# Side-chain replacements in a minibinder against a fungal MPN domain protein

The starting design was a 63-residue minibinder that laid its first two helices against an MPN domain-containing protein from Trichosporon asahii var. asahii. All structures and effects described here came from computation, and none was measured in an experiment.

Target sequence: MSVTLSASAYTLPLLHAARHPASTVLGLLLARGAEIVEALPILHRYASLSLTIDTALRFVRAHAKDNGLTIAGVYIANEDGSTKVPRVAERLLETIRKENPSTIGLVLDNSKLGTSEPIYVSAAQVTFPSQAECEKAIQAVKKGGAHKSLVDFDDYMDDSNSDWPENMQAKKALA

Starting design: GEFSIEILEALFRLLKREIKNGNPKMLKIIRRVLEENEDFPENSKDESARRIFKRLLDIVEEL

This is the structural model for those sequences.
């Protein structure tokens, strides 16, 4: 079965990676049916990884339920630019797959950033947004600076004013 | 689904912070986390974890 990735869910993980170019970033993907409609940025720091992920997962489950969504994926952008799924992401996928076996892993492939191809790789079959929508995501970083206002759950742990579930400032910059 | 002491202490710190700052969106999410797991104290053998969880529940119910 194929899963569809919305323009928003395609764009937000790129903004997350661009916000923290020297770090591995990780987040969660939320779906309504077969369409992944949201990406929630979780971490950019490895130091408190286990506590951050466990706490974030509880928050994300509650958020998803309130919005009629399910957790359907994990996204990763590795600091070294590789397309490997790191061990921590494999463990998170295993955990989520106990509840949703169709949960996908989505990894940013840095080698595709300068191309017209979709910028992510997955073992799952993914339908990506139109080429125009994918190009819009790249331009949001290169010309719009939308990533500069992106916040994640790591930020939230330090500052209650971080709007990590909605990221309205980053989303406004995409408009 | 178990709550470790570390997770409960993080939730407690976050709840206190959100109450002080008056963030209704995050307070709603924290309340949901606790309410969806309200049977945790009945299923946990860790007395300290049960006590912290019940305290968190009491706090959110007063909001």
């Amino acid at each position: 079965m194929s899963v569809t990735l919305s323009a928003s869910a395609y764009t937000l993980p790129l903004l997350h990676a661009a916000r923290h170019p020297a770090s591995t970033v990780l987040g969660l993907l939320l779906a309504r049916g077969a369409e992944i409609v949201e990406a929630l940025p979780i971490l950019h720091r490895y130091a408190s990884l286990s506590l951050t992920i466990d706490t974030a997962l509880r928050f994300v489950r509650a958020h998803a339920k309130d919005n009629g969504l399910t957790i359907a994926g994990v996204y990763i952008a590795n600091e070294d630019g590789s397309t490997k799924v790191p061990r921590v992401a494999e463990r998170l996928l295993e955990t989520i797959r106990k509840e949703n076996p169709s949960t996908i892993g989505l990894v940013l492939d840095n080698s595709k950033l300068g191309t017209s191809e979709p910028i992510y790789v997955s073992a799952a079959q993914v339908t990506f947004p139109s080429q125009a929508e994918c190009e819009k995501a790249i331009q949001a970083v290169k010309k719009g600076g939308a990533h500069k206002s992106l916040v994640d759950f790591d930020d939230y742990m330090d500052d209650s004013n971080s709007d990590w579930p909605e990221n309205m400032q980053a989303k406004k910059a995409l408009a | 689904g178990e709550f470790s002491i570390e997770i409960l202490e993080a939730l407690f710190r976050l709840l206190k912070r959100e109450i002080k700052n008056g963030n209704p969106k995050m307070l709603k999410i924290i309340r949901r986390v606790l309410e969806e797991n309200e049977d945790f104290p009945e299923n946990s053998k860790d007395e300290s974890a049960r006590r912290i969880f019940k305290r968190l529940l009491d706090i959110v119910e007063e909001l």

The site comprised a target helix bearing Asp54, Arg58, Phe59 and Ala62, and a second stretch around Tyr156 and Met157. The binder gathered Leu11 and Leu14 from helix 1, and Met26, Ile29 and Ile30 from helix 2, around the target's Phe59. On one side, binder Arg17 and Glu18 hydrogen-bonded to the Tyr156 stretch. On the other, binder Phe3 and Val33 rested on Arg58, while Arg32 and Glu36 formed salt bridges with the target's Asp66 and Lys65.

Each mutant was compared with the working design, meaning the best sequence up to that point.

## 1. Asn23 to Glu

Replacing binder Asn23 with Glu decreased predicted affinity. The asparagine, in the loop between the helices, had no steady contact with the target, and the mutant could not be placed with confidence. A negative charge may be unwelcome near the target's acidic stretch around Asp159, or the loop may depend on Asn for its shape. Asn23 stayed.

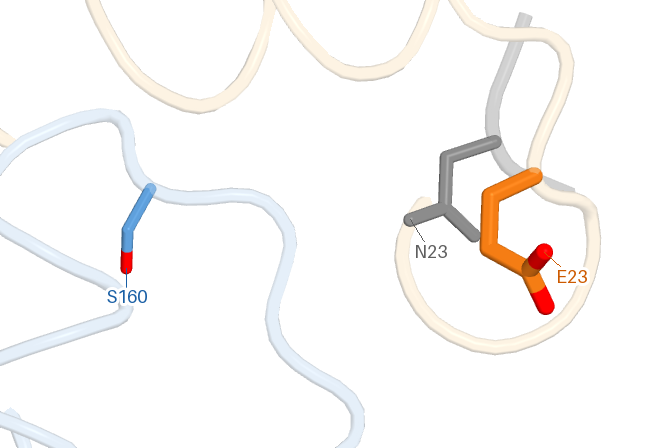
Binder Asn23 to Glu near target Ser160, with the old side chain in gray, the new one in orange and the target in blue. These views use one predicted model apiece and draw its polar contacts as dashes; the text goes by what most predictions agree on, which may be fewer bonds.

## 2. Ile29 to Leu

Ile29 to Leu, in helix 2, was predicted to bind more tightly. Isoleucine had touched only the target's Phe59, whereas leucine kept that contact and also reached Ala62 and His63. Leucine branches one carbon farther from the backbone, which probably let the same hydrophobic volume lie more fully along the target helix. This mutant became the working design.

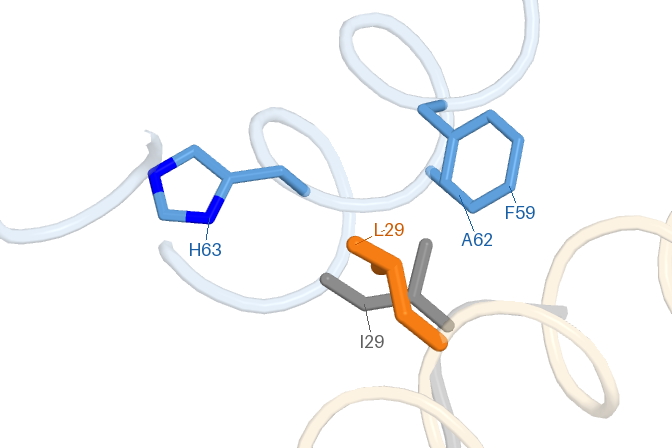
Ile29 to Leu beside target Phe59, Ala62 and His63.

## 3. Asn37 to Ile

Changing Asn37 to Ile, later in helix 2, was computed to be unfavorable. Both side chains merely grazed the target's Arg58, so the contacts offered no explanation. Isoleucine may have added exposed hydrophobic surface with nothing to bury it against. The replacement was dropped.

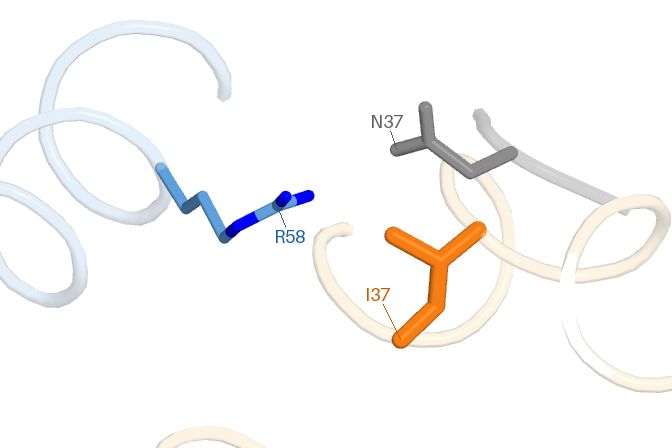
Asn37 to Ile near target Arg58.

## 4. Gly1 to Ser

Gly1 to Ser left predicted affinity essentially unchanged. The backbone of the binder's first residue had hydrogen-bonded to the target's Arg58, and serine only brushed it. Chain ends are often mobile, so that bond was probably worth little. The working design kept glycine.

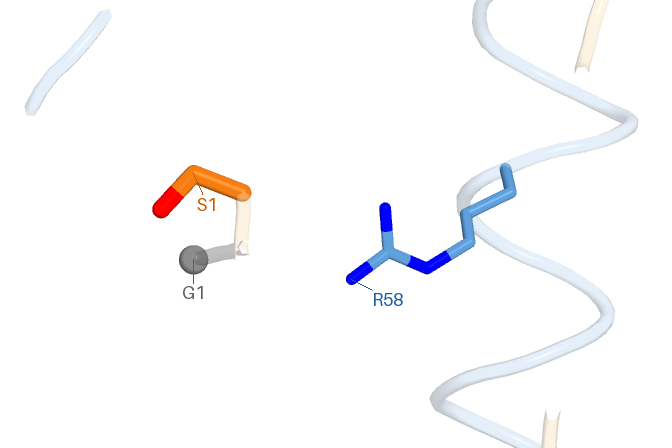
Gly1 to Ser near target Arg58.

## 5. Leu14 to Tyr

With Leu14 to Tyr, in helix 1, predicted affinity fell sharply. Tyrosine lay against the same target residues as leucine had: Phe59, Tyr156 and Met157. The partners alone did not account for the loss, but a rigid ring with a polar hydroxyl plausibly fitted this hydrophobic recess poorly. Leu14 was retained.

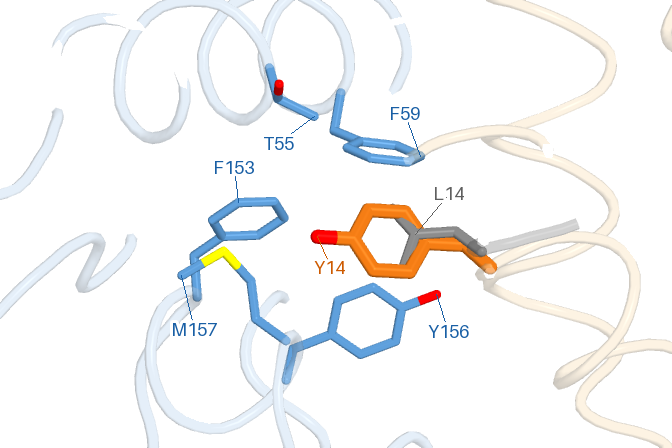
Leu14 to Tyr among target Thr55, Phe59, Phe153, Tyr156 and Met157.

## 6. Met26 to Ile

Replacing Met26 with Ile, early in helix 2, was predicted to be very harmful. Methionine had nestled against the target's Phe59 and Tyr156, and the mutant gave no reliable binding pose. Both side chains are hydrophobic, so shape was the likely issue: a long, flexible chain can follow aromatic rings where a shorter, beta-branched one cannot. Methionine remained.

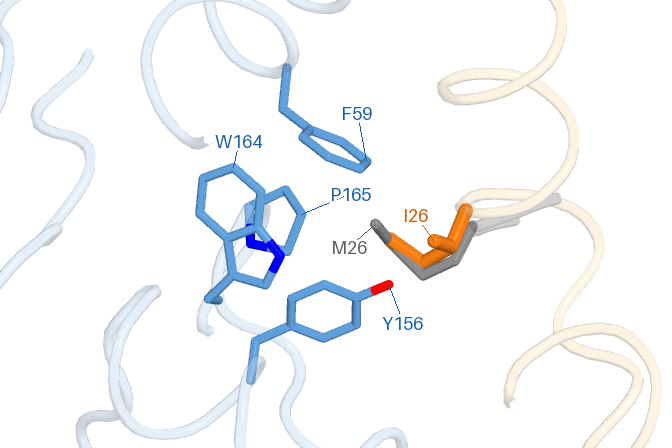
Met26 to Ile near target Phe59, Tyr156, Trp164 and Pro165.

## 7. Arg17 to Ala

The Arg17 to Ala mutant, altered in helix 1, was predicted to bind more weakly. In the working design, arginine hydrogen-bonded to the backbone of target Tyr156 and Met157 and leaned on Ser160, while alanine scarcely reached Ser160. Binder Leu14 also lost its packing on Met157, and Arg32 its packing on Asp66.

A new hydrogen bond from binder Asn21 to target Asn161 and a salt bridge from binder Lys25 to target Glu166 apparently did not compensate. The arginine was kept.

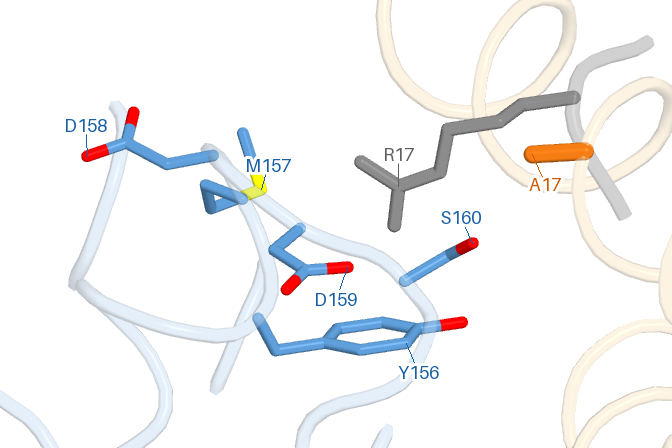
Arg17 to Ala beside the target segment from Tyr156 to Ser160.

## 8. Leu11 to Arg

Leu11 to Arg, also in helix 1, brought a large decrease in predicted affinity. Leucine had been part of the cluster around the target's Phe59, and with arginine the binder's placement became uncertain. Burying a charge there would be costly, and could disturb the packing between the binder's own helices too. The mutant was set aside.

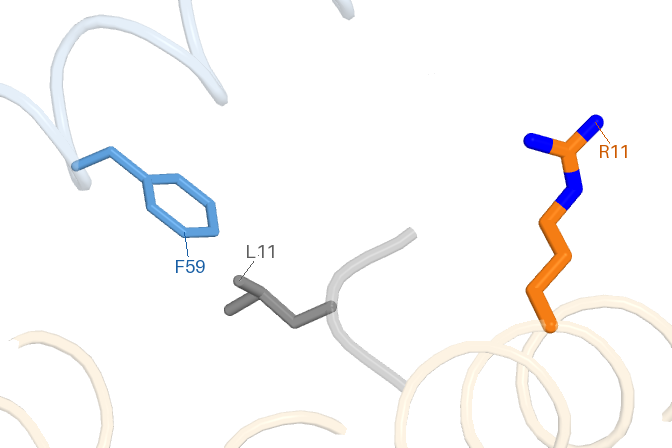
Leu11 to Arg, laid onto the earlier design's pose, beside target Phe59.

## 9. Arg17 to Lys

Exchanging Arg17 for Lys was computed to be strongly unfavorable. Lysine still leaned on the target's Ser160 but made neither backbone hydrogen bond to Tyr156 or Met157, although binder Lys25 again paired with target Glu166.

Together with the alanine mutant, this suggested that the position needed the guanidinium group, which can donate to neighboring carbonyls at once, and that positive charge was not enough. The contacts did not reveal why lysine fared worse than alanine. Arg17 stayed in place.

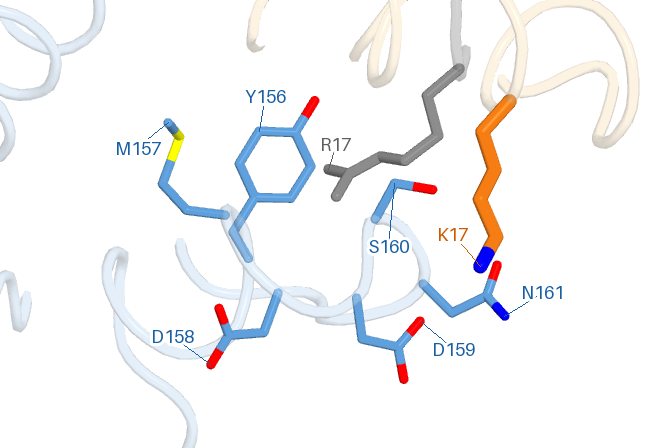
Arg17 to Lys beside the target segment from Tyr156 to Asn161.

## 10. Ala10 to Leu

Ala10 to Leu, in helix 1, greatly increased predicted affinity. Alanine had hardly reached the target's Leu51 and Thr55. Leucine packed against both and against Met157, spanning the two parts of the site. It most likely filled a hydrophobic gap that the methyl group had left open. Elsewhere, binder Asn23 gained a hydrogen bond to target Ser160. Leu10 joined Leu29 in the working design.

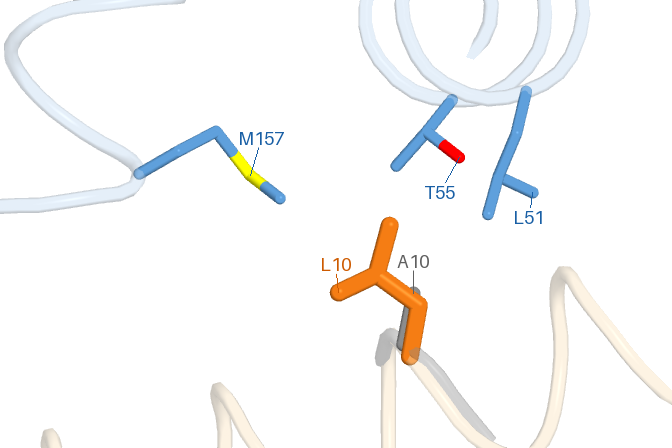
Ala10 to Leu among target Leu51, Thr55 and Met157.

## 11. Glu18 to Trp

The mutant with Glu18 changed to Trp, in helix 1, was predicted to bind far more weakly. Glutamate had packed against the target's Tyr156 and hydrogen-bonded to both it and Ser160. No dependable pose emerged with tryptophan, which cannot accept hydrogen bonds as a carboxylate does and may also have been too bulky. Glu18 was retained.

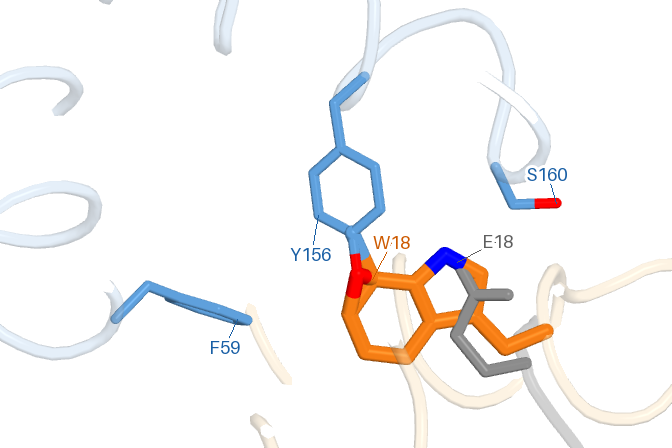
Glu18 to Trp near target Phe59, Tyr156 and Ser160.

## 12. Glu36 to Asn

Glu36 to Asn, in helix 2, was predicted to be helpful. The starting salt bridge with the target's Lys65 had already faded to a glancing contact in the working design, and asparagine only skimmed Ala62 and Lys65. No new bond explained the gain, though removing a negative charge near the target's Asp66 may have contributed. Asn36 was carried forward.

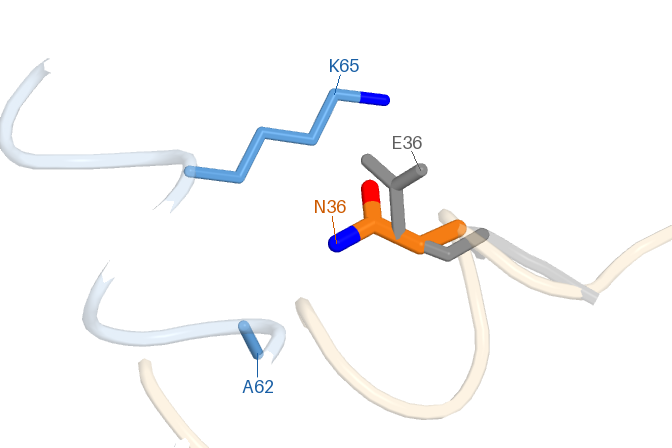
Glu36 to Asn near target Ala62 and Lys65.

## 13. Phe3 to Val

Predicted affinity decreased with Phe3 to Val, in the binder's N-terminal loop. Valine still touched the target's Arg58, but that arginine lost its hydrogen bond to the backbone of binder Glu2 and its packing with Ile7, and instead formed a salt bridge with binder Asp39. The aromatic ring may have held Arg58 where those neighbors could engage it. Phenylalanine was kept.

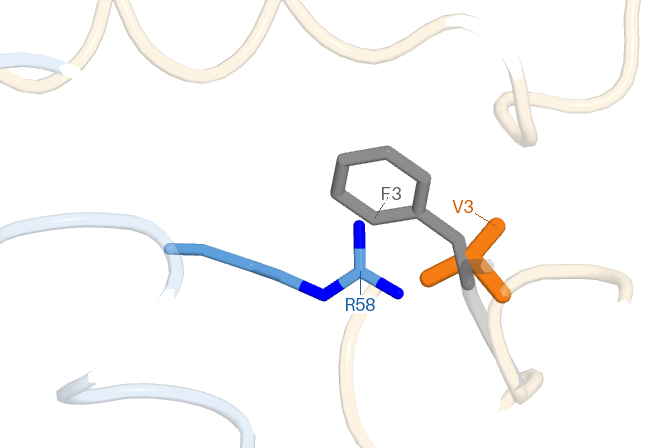
Phe3 to Val against target Arg58.

## 14. Phe40 to Glu

Replacing Phe40 with Glu, in helix 2, was predicted to be harmful. Neither residue made steady contact with the target, yet binder Ile7 no longer packed against target Arg58. The effect was presumably indirect, with the phenylalanine supporting the binder's own fold. The working design was unchanged.

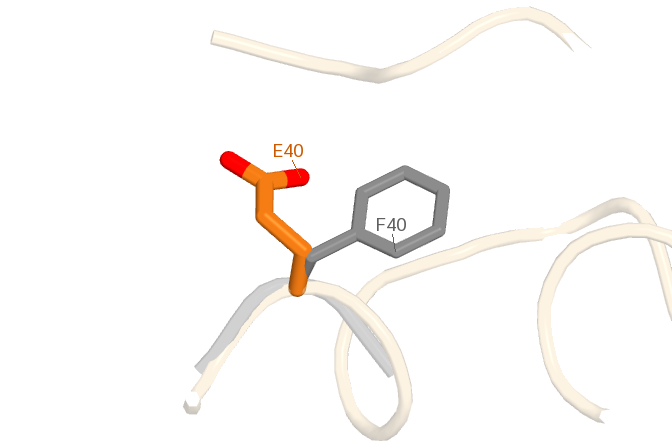
Phe40 to Glu, with no target residue close enough to be drawn.

## 15. Ile30 to Thr

Ile30 to Thr, in helix 2, was computed to be highly unfavorable. Threonine still met the target's Phe59, but the surrounding interface shifted. Binder Ile7 came away from Arg58 and Leu10 from Leu51, and Glu18 lost its hydrogen bond to Ser160. In exchange, the binder's Gly1 backbone bonded to Arg58 and Met26 touched the target's Trp164. A smaller, polar side chain probably loosened the hydrophobic cluster that positioned both helices, and Ile30 was retained.

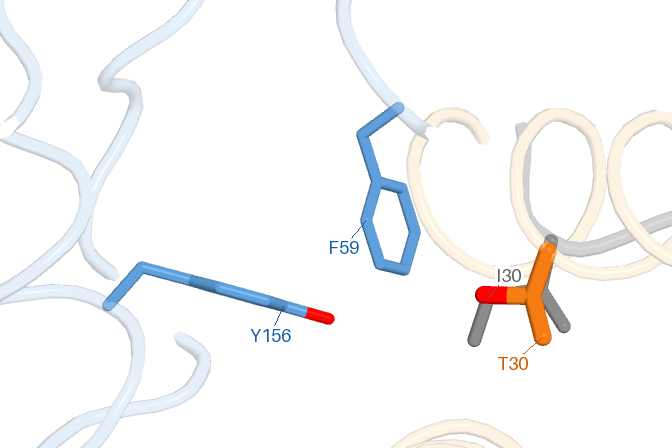
Ile30 to Thr near target Phe59 and Tyr156.

## 16. Gly1 to Ser

Gly1 to Ser, now in the background of Leu10, Leu29 and Asn36, was predicted to be harmless but no help. This time both residues only brushed the target's Arg58, consistent with a terminus that contributed little. Glycine stayed.

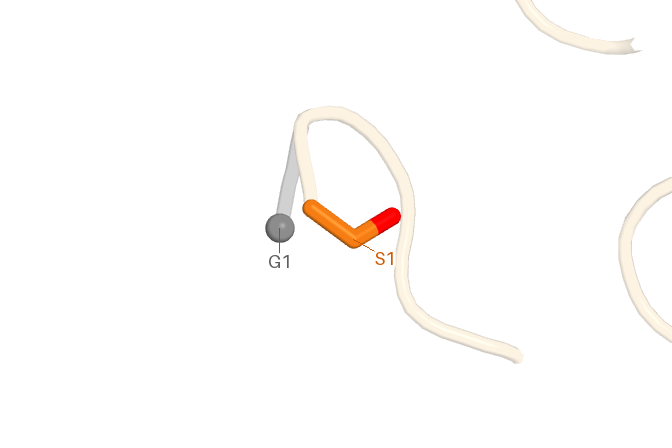
Gly1 to Ser, with no target residue close enough to be drawn.

## The final design and the target's preferences

The best design combined Ala10 to Leu, Ile29 to Leu and Glu36 to Asn. It had a confidently modelled interface and was predicted to bind much more tightly than the starting design.

Final design: GEFSIEILELLFRLLKREIKNGNPKMLKLIRRVLENNEDFPENSKDESARRIFKRLLDIVEEL

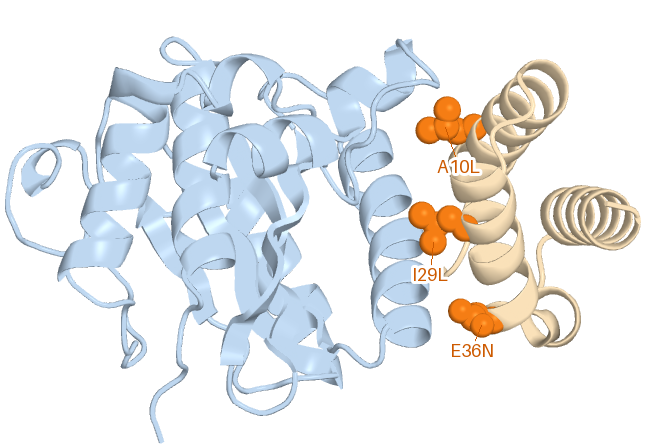
The final complex, with the target in pale blue, the binder in pale orange and the side chains that differ from the start as orange spheres.

The predictions favored a closely fitted hydrophobic surface around the target's Phe59, supplied by binder Leu11, Leu14, Met26, Leu29 and Ile30. The largest gain came from extending that surface with Leu10 toward the target's Leu51, Thr55 and Met157. Shape appeared to matter as much as hydrophobicity, since leucine outperformed isoleucine at binder position 29 and methionine did so at 26.

Along the target's Tyr156 to Ser160 segment, the models preferred specific polar partners: binder Arg17 for the backbone carbonyls, and Glu18 for Tyr156 and Ser160. At the other edge, they favored an aromatic Phe3 against target Arg58 and a neutral Asn at binder position 36, while position 1 tolerated either Gly or Ser.

The predictions argued against charged or polar residues in the hydrophobic cluster, bulky rings at binder positions 14 and 18, and lysine as a stand-in for Arg17. They also disfavored Glu at binder positions 23 and 40 and Ile at 37, so even residues with little or no target contact could not be changed freely.